The surface this binder covers is a mostly helical face of an acyl carrier protein from Hyphomicrobiales, together with an adjoining loop. It mixes aromatic and aliphatic side chains with several acidic ones. The binder is a nanobody (VHH) of 125 residues. All structures and outcomes here are computed rather than measured, so every binding effect is a prediction.

Target: MNDVPTVTLDAVREWMIGYVSSTLEIPREVAAPDATFDTYGLDSAEGVIMAGVIEEEFGIEIDPAVFFEDPTINGVAAVVVRLRREQTGG

Starting design: EVQLVESGGGLVQPGGSLRLSCAASGVTLSSSLKGWFRQAPGKGREFVATHWYLSGRYRTNYADSVKGRFTISRDNAGNSVYLQMNSLRAEDTAVYYCLFRYASGSGYLGGNVYWGQGTQVTVSS

A model of the two together, with the target as the first chain:
Amino acid sequence: MNDVPTVTLDAVREWMIGYVSSTLEIPREVAAPDATFDTYGLDSAEGVIMAGVIEEEFGIEIDPAVFFEDPTINGVAAVVVRLRREQTGG
Amino acid sequence: EVQLVESGGGLVQPGGSLRLSCAASGVTLSSSLKGWFRQAPGKGREFVATHWYLSGRYRTNYADSVKGRFTISRDNAGNSVYLQMNSLRAEDTAVYYCLFRYASGSGYLGGNVYWGQGTQVTVSS
């Protein structure tokens, strides 16, 4: 059996909450996964930067434009899980 | 201290071309992300193009609105990034900013991001 870890939605959400809270220096509770990024001050430039960090962290290629479709931690995390499955499972 | 200076903006007719340059000073050996953003009056910053180094290769992403018309590139030293803008349209009118991200010694969450001061591009008949 392959030991490469499966990337789960919960793992991505927790990672993103940690990233956002650390980067913006806000409490983790403020980075609510269903709130839009602008609600707690994450602008589109910071979102594009985070997309690049996500690529490094999860070993995927992600188009930063997807951050405009559902600009929440939940929305982005769902895309990350899908891309991980497509780009490494396929 | 790292400073980014954009140049190459100006007034151009629709259908025309411009080439933007962004030069970093203050010398840094490595930049993992270079990009271009733009801001039209009364609007937020819009992503235009990024040039990212990941896993031994460079990857390029474009906003849908500029795909096929704009090309990002870099010099070999990695201190400059360029944006070739072809087939310009009125909606491309904006101040264009470059962005460089550098790794820091504190880990991936502590990466340093620097912005240029901007160069005006105006596309008008």

Numbering is sequential along each chain, not an antibody scheme. Every swap is in the binder, and each step is made on the running best and compared with it. The starting design has no reliably modeled position on the target.

Step 1 models L to V at position 33, in CDR1, and it appears to impair binding. Valine is shorter than leucine and branches closer to the backbone. Neither design docks reliably, so contacts cannot explain the difference. L33 stays.

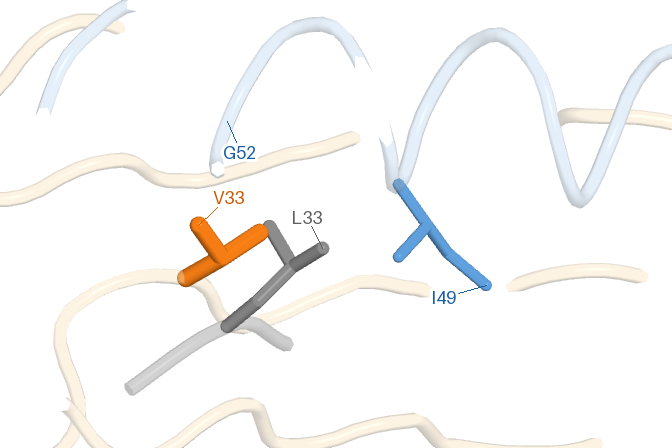
L to V at position 33 near target I49 and G52, with the old side chain gray, the new one orange and target residues blue. These views use one predicted model apiece and draw its polar contacts as dashes; only those that persist from model to model count as bonds in the text.

Step 2 concerns R to Y at position 57 and R to F at position 59, in CDR2, with V to E at position 113 in CDR3. The set is predicted to hurt binding, and is dropped. The docking remains uncertain, but losing two positive charges and adding a negative one plausibly suits an acidic target poorly.

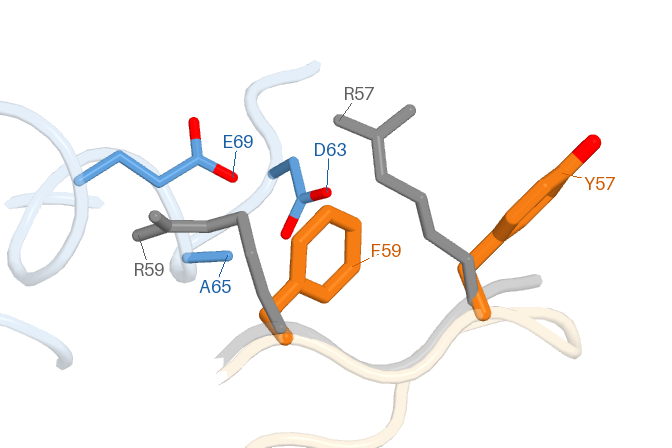
R to F at position 59 and R to Y at position 57 near target D63, A65 and E69, with the old binder laid onto the new pose.

In step 3, swapping L to Y at position 33 in CDR1 and L to R at position 99 in CDR3 reduces predicted affinity. Both leucines give way to larger, more polar side chains. With no dependable placement before or after, neither swap can be singled out, and the starting design remains the running best.

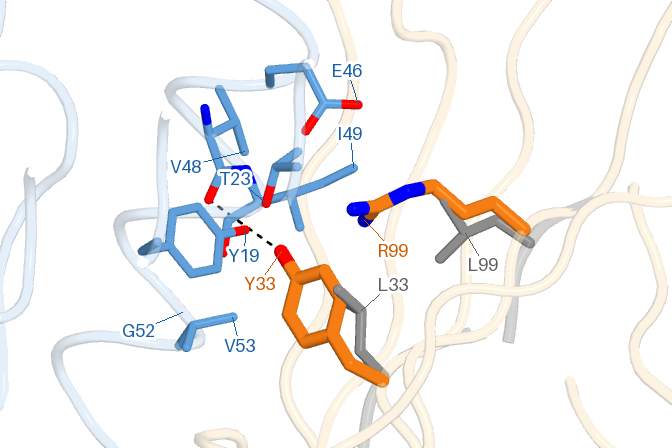
L to Y at position 33 and L to R at position 99 near target Y19, T23, I49 and V53, with the old binder laid onto the new pose.

For step 4, swap S to R at position 55, in CDR2, and the design ends up a stronger predicted binder. The complex now takes a defined pose, with R55 forming a salt bridge to E61 in the target's loop. Arginine supplies reach and charge that serine lacks, which probably helps anchor CDR2. This becomes the running best.

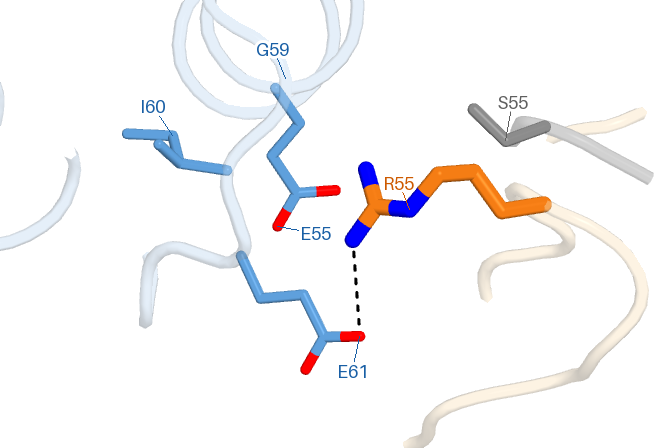
S to R at position 55 beside target E55, G59, I60 and E61.

Modeled in step 5 are T to L at position 50 in CDR2 and Y to H at position 108 in CDR3, and they appear to weaken binding. In the running best, T50 grazes target V48 and Y108 rests against target Y19. The variant no longer docks reliably. Crowding by leucine or histidine's smaller, more polar ring could be responsible. Both swaps are dropped.

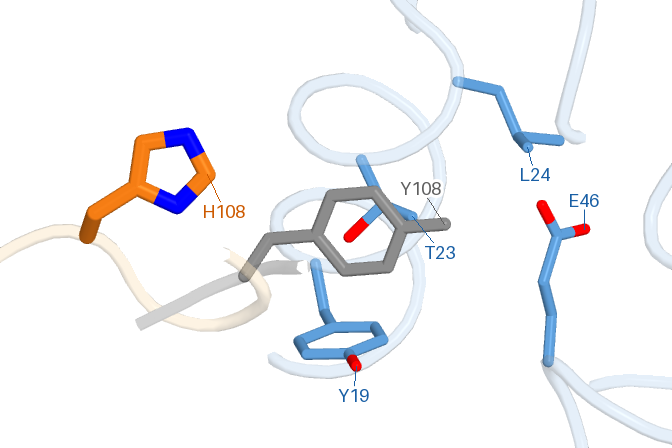
Y to H at position 108 near target Y19, T23, L24 and E46, with the variant laid onto the earlier design's pose.

Step 6 takes up W to K at position 52 in CDR2, with G to R at position 107 and G to P at position 110 in CDR3. Together they are predicted to help binding, and all are kept. W52 lay against target A51, G52, E55 and P64. K52 instead forms a salt bridge with target E55, which binder R59 gives up, and hydrogen bonds to the backbone of target I62.

Neither glycine held a steady contact. Now R107 pairs with target E57 and makes a backbone hydrogen bond to target W15, while P110 sits against target Y19. Binder L54 and R55 also gain contacts in the target's loop. Charge pairing and a stiffer CDR3 may both contribute.

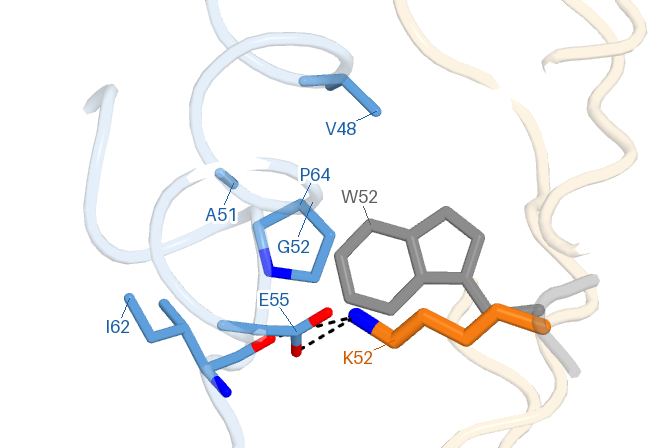
W to K at position 52 among target V48, A51, G52, E55, I62 and P64.

In step 7, the R to T swap at position 101, in CDR3, lowers predicted affinity. R101 formed a salt bridge with target E56, whereas threonine only brushes target I49. CDR2 also loses some hold on the target's loop, though binder R59 regains target E55. Losing the bridge with nothing adequate in exchange is a likely cost. R101 stays.

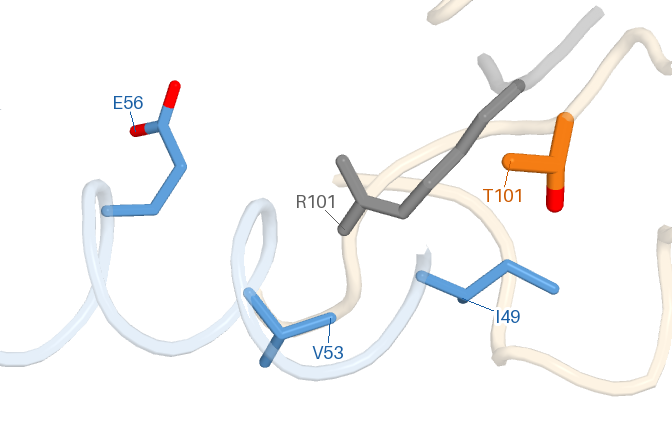
R to T at position 101 near target I49, V53 and E56.

For step 8, swap L to A at position 54 in CDR2, plus R to N at position 101 and P to I at position 110 in CDR3, and the result is a weaker predicted binder. A54 loses leucine's contacts with target E55 and E61, and N101 loses the bridge to target E56. I110 lies against target T23, where proline met Y19. The shorter side chains seem to give up more than is recovered, and the set is dropped.

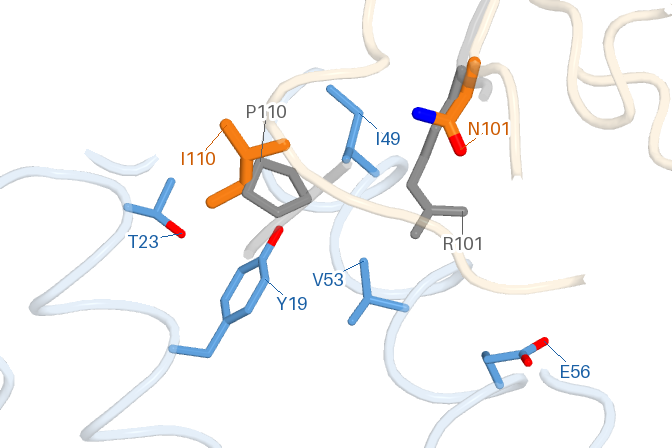
P to I at position 110 and R to N at position 101 near target Y19, T23, I49, V53 and E56.

Step 9 models L to G at position 54 in CDR2 and R to K at position 107 in CDR3, which appear to leave binding about the same. G54 has no steady contact. K107 keeps the backbone hydrogen bond to target W15 and lies along W15 and E57, but lacks the salt bridge. Binder R59 pairs with target E55 again, perhaps compensating. The running best is unchanged.

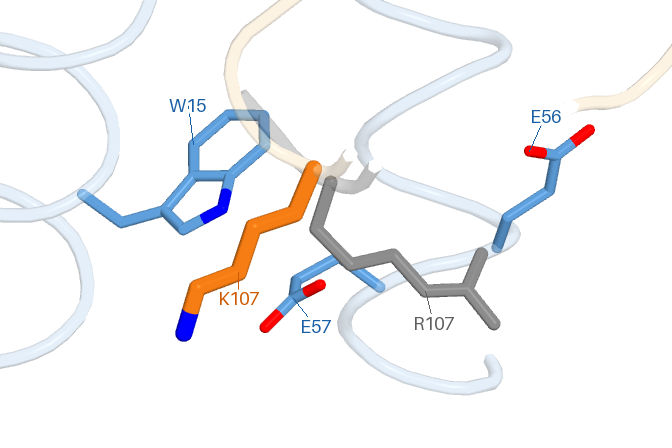
R to K at position 107 beside target W15, E56 and E57.

Step 10 concerns R to A at position 101 and A to L at position 103, both in CDR3. The pair is predicted to help binding, and is carried forward. A101 gives up the bridge to target E56, and L103, like alanine, only grazes that residue. However, binder K52 now bridges to target E56 and binder R59 to target E55. Unlike in steps 7 and 8, E56 finds another partner, which may be why arginine can be spared.

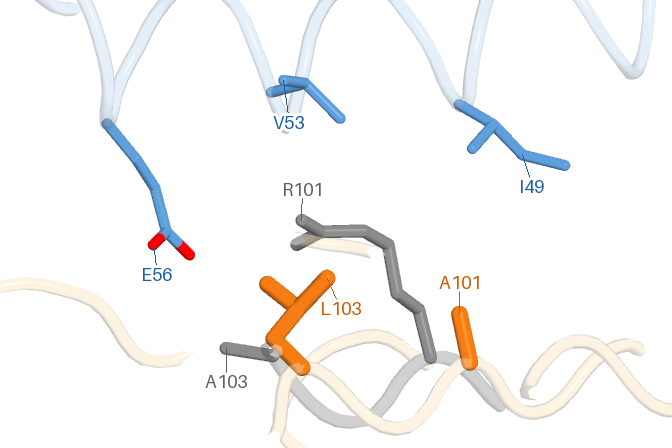
R to A at position 101 and A to L at position 103 near target I49, V53 and E56.

In step 11, three CDR3 swaps, L to Q at position 103, Y to R at position 108 and P to R at position 110, reduce predicted affinity. Q103 hydrogen bonds to target E56, and R108 forms a salt bridge with it, abandoning tyrosine's contacts with target Y19 and I49. R110 lies along target Y19 and T23, where proline only skimmed T23. Binder K52 loses E56, so the new bridge may merely replace an old one while costing aromatic packing. None is kept.

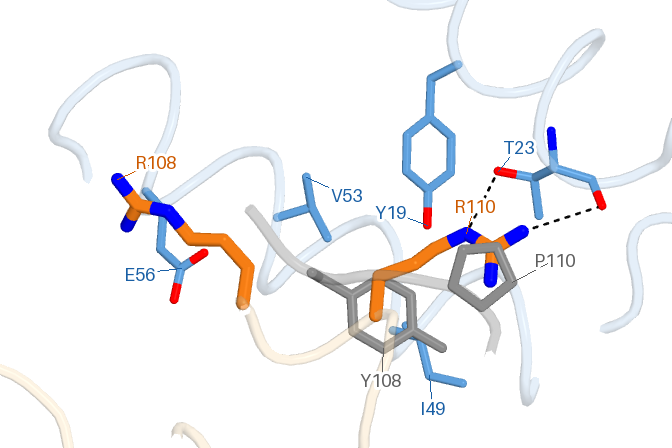
Y to R at position 108 and P to R at position 110 near target Y19, T23, I49, V53 and E56.

For step 12, swap R to G at position 57 in CDR2, plus L to F at position 99 and P to E at position 110 in CDR3, and the design ends up a far weaker predicted binder. Previously R57 paired with target E61, L99 met target I49 and P110 skimmed target T23. The variant cannot be placed reliably. A lost bridge, a bulky ring and an added negative charge are all possible causes. The set is dropped.

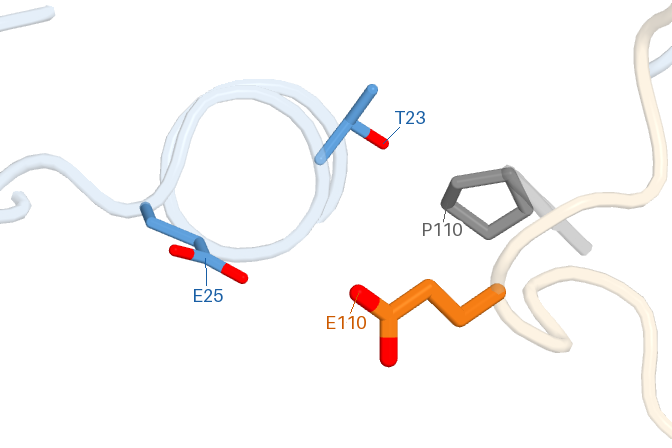
P to E at position 110 near target T23 and E25, with the variant laid onto the earlier design's pose.

Modeled in step 13 are L to I at position 33 in CDR1, L to I at position 54 in CDR2 and L to S at position 109 in CDR3, and they appear to enhance binding. Positions 33 and 109 had no steady contact. Now I33 lightly meets target V48, I49 and G52, and S109 grazes target Y19 and V53. I54 adds target G52 to leucine's contact with E55. A closer fit against the helix may be the gain, even though binder K52 trades its E56 bridge for the backbone of target I62. All three are kept.

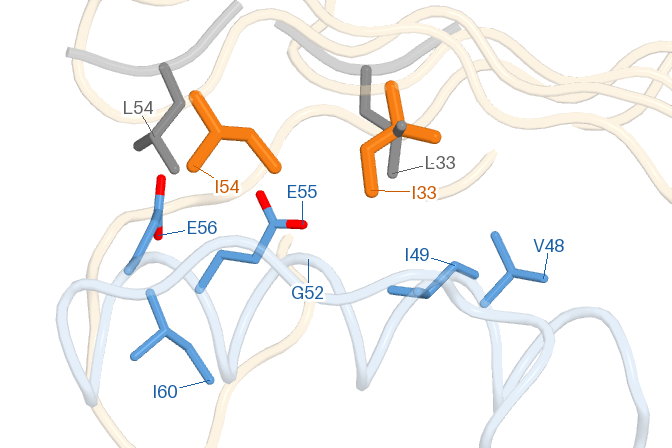
L to I at positions 54 and 33 near target V48, I49, G52, E55, E56 and I60.

Step 14 takes up I to N at position 33 in CDR1, with A to K at position 101 and P to F at position 110 in CDR3. They are predicted to hurt binding severely, and the defined pose is lost. I33 and A101 both lay at the edge of target I49, and P110 rested on target Y19 and T23. Polar groups beside that nonpolar patch, or a large ring replacing proline, could spoil the fit. The running best stands.

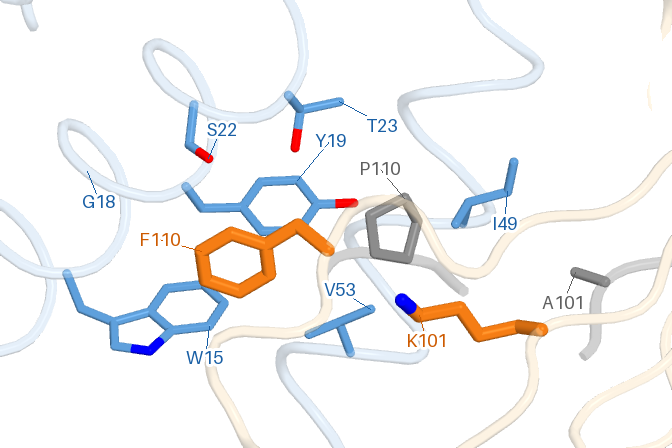
P to F at position 110 and A to K at position 101 near target W15, Y19, T23, I49 and V53.

In step 15, swapping S to T at position 31 in CDR1, with G to A at position 111 and N to D at position 112 in CDR3, enhances predicted affinity. Only A111 reaches the target, lightly touching I49 where glycine made no steady contact. Binder P110 shifts from target T23 to V53, and binder Y108 leaves target W15 and Y19. These contacts do not clearly explain the gain. The swaps are carried forward.

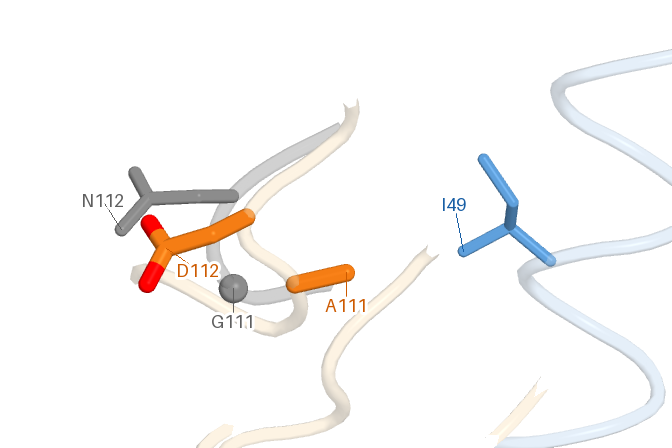
G to A at position 111 and N to D at position 112 near target I49.

For step 16, swap L to F at position 29, S to G at position 30 and S to I at position 32 in CDR1, plus Y to R at position 102 in CDR3, and the design ends up a stronger predicted binder. None of these positions contacts the target steadily, before or after. Binder A101 settles against target I49, while binder P110 leaves target V53. The benefit may be indirect, through loop shape or overall charge. All four are kept.

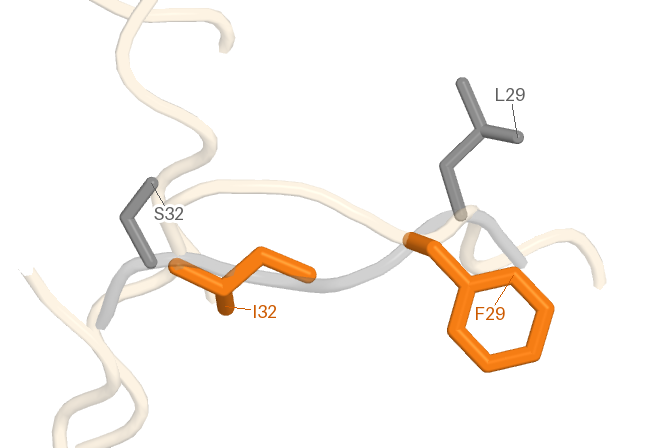
S to I at position 32 and L to F at position 29, with no target residue close enough to be drawn.

That design is the overall best, predicted to bind far better than the start and with a confidently modeled interface.

Final design: EVQLVESGGGLVQPGGSLRLSCAASGVTFGTIIKGWFRQAPGKGREFVATHKYIRGRYRTNYADSVKGRFTISRDNAGNSVYLQMNSLRAEDTAVYYCLFARLSGSRYSPADVYWGQGTQVTVSS

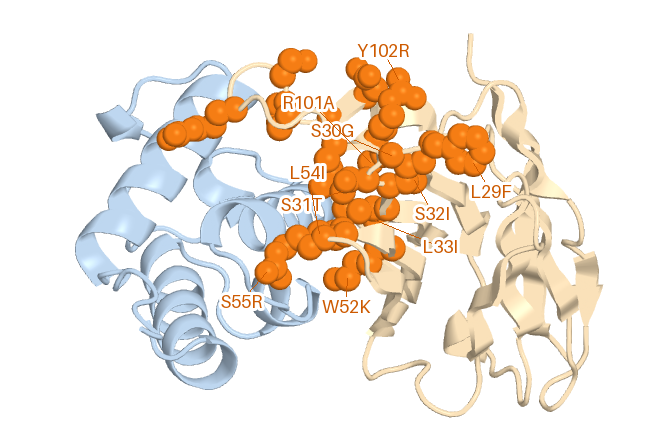
The whole final complex, with the target pale blue, the binder pale orange and side chains that differ from the start as orange spheres.

The predictions favor a positively charged CDR2 facing the target's acidic residues. Binder K52 and R59 pair with target E55, binder R57 and R59 pair with target E61, and binder R55 lies along target E56 and G59. Arginine at position 55 is the only gain isolated by a single swap.

The target's helical face appears to want nonpolar partners of modest size in the binder's loops: I54 against target G52 and E55, L103 against G52, V53 and E56, A101 and V113 against I49, and P110 against Y19. The long side chain of binder R107 lies over target W15 and Y19. The framework adds aromatic cover, with binder F37, F47 and W115 spanning target S44, A45, V48, P64 and F68. Binder R45 and N61 also make contact, while binder D64 near target E69 remains an untested like-charge pairing.

The predictions argue against stripping arginines from CDR2, leaving target E56 without a replacement partner when R101 is removed, putting polar or bulky groups beside target I49, and replacing P110. Most of these cautions come from combined swaps, so they are firmer for the sets than for any one residue.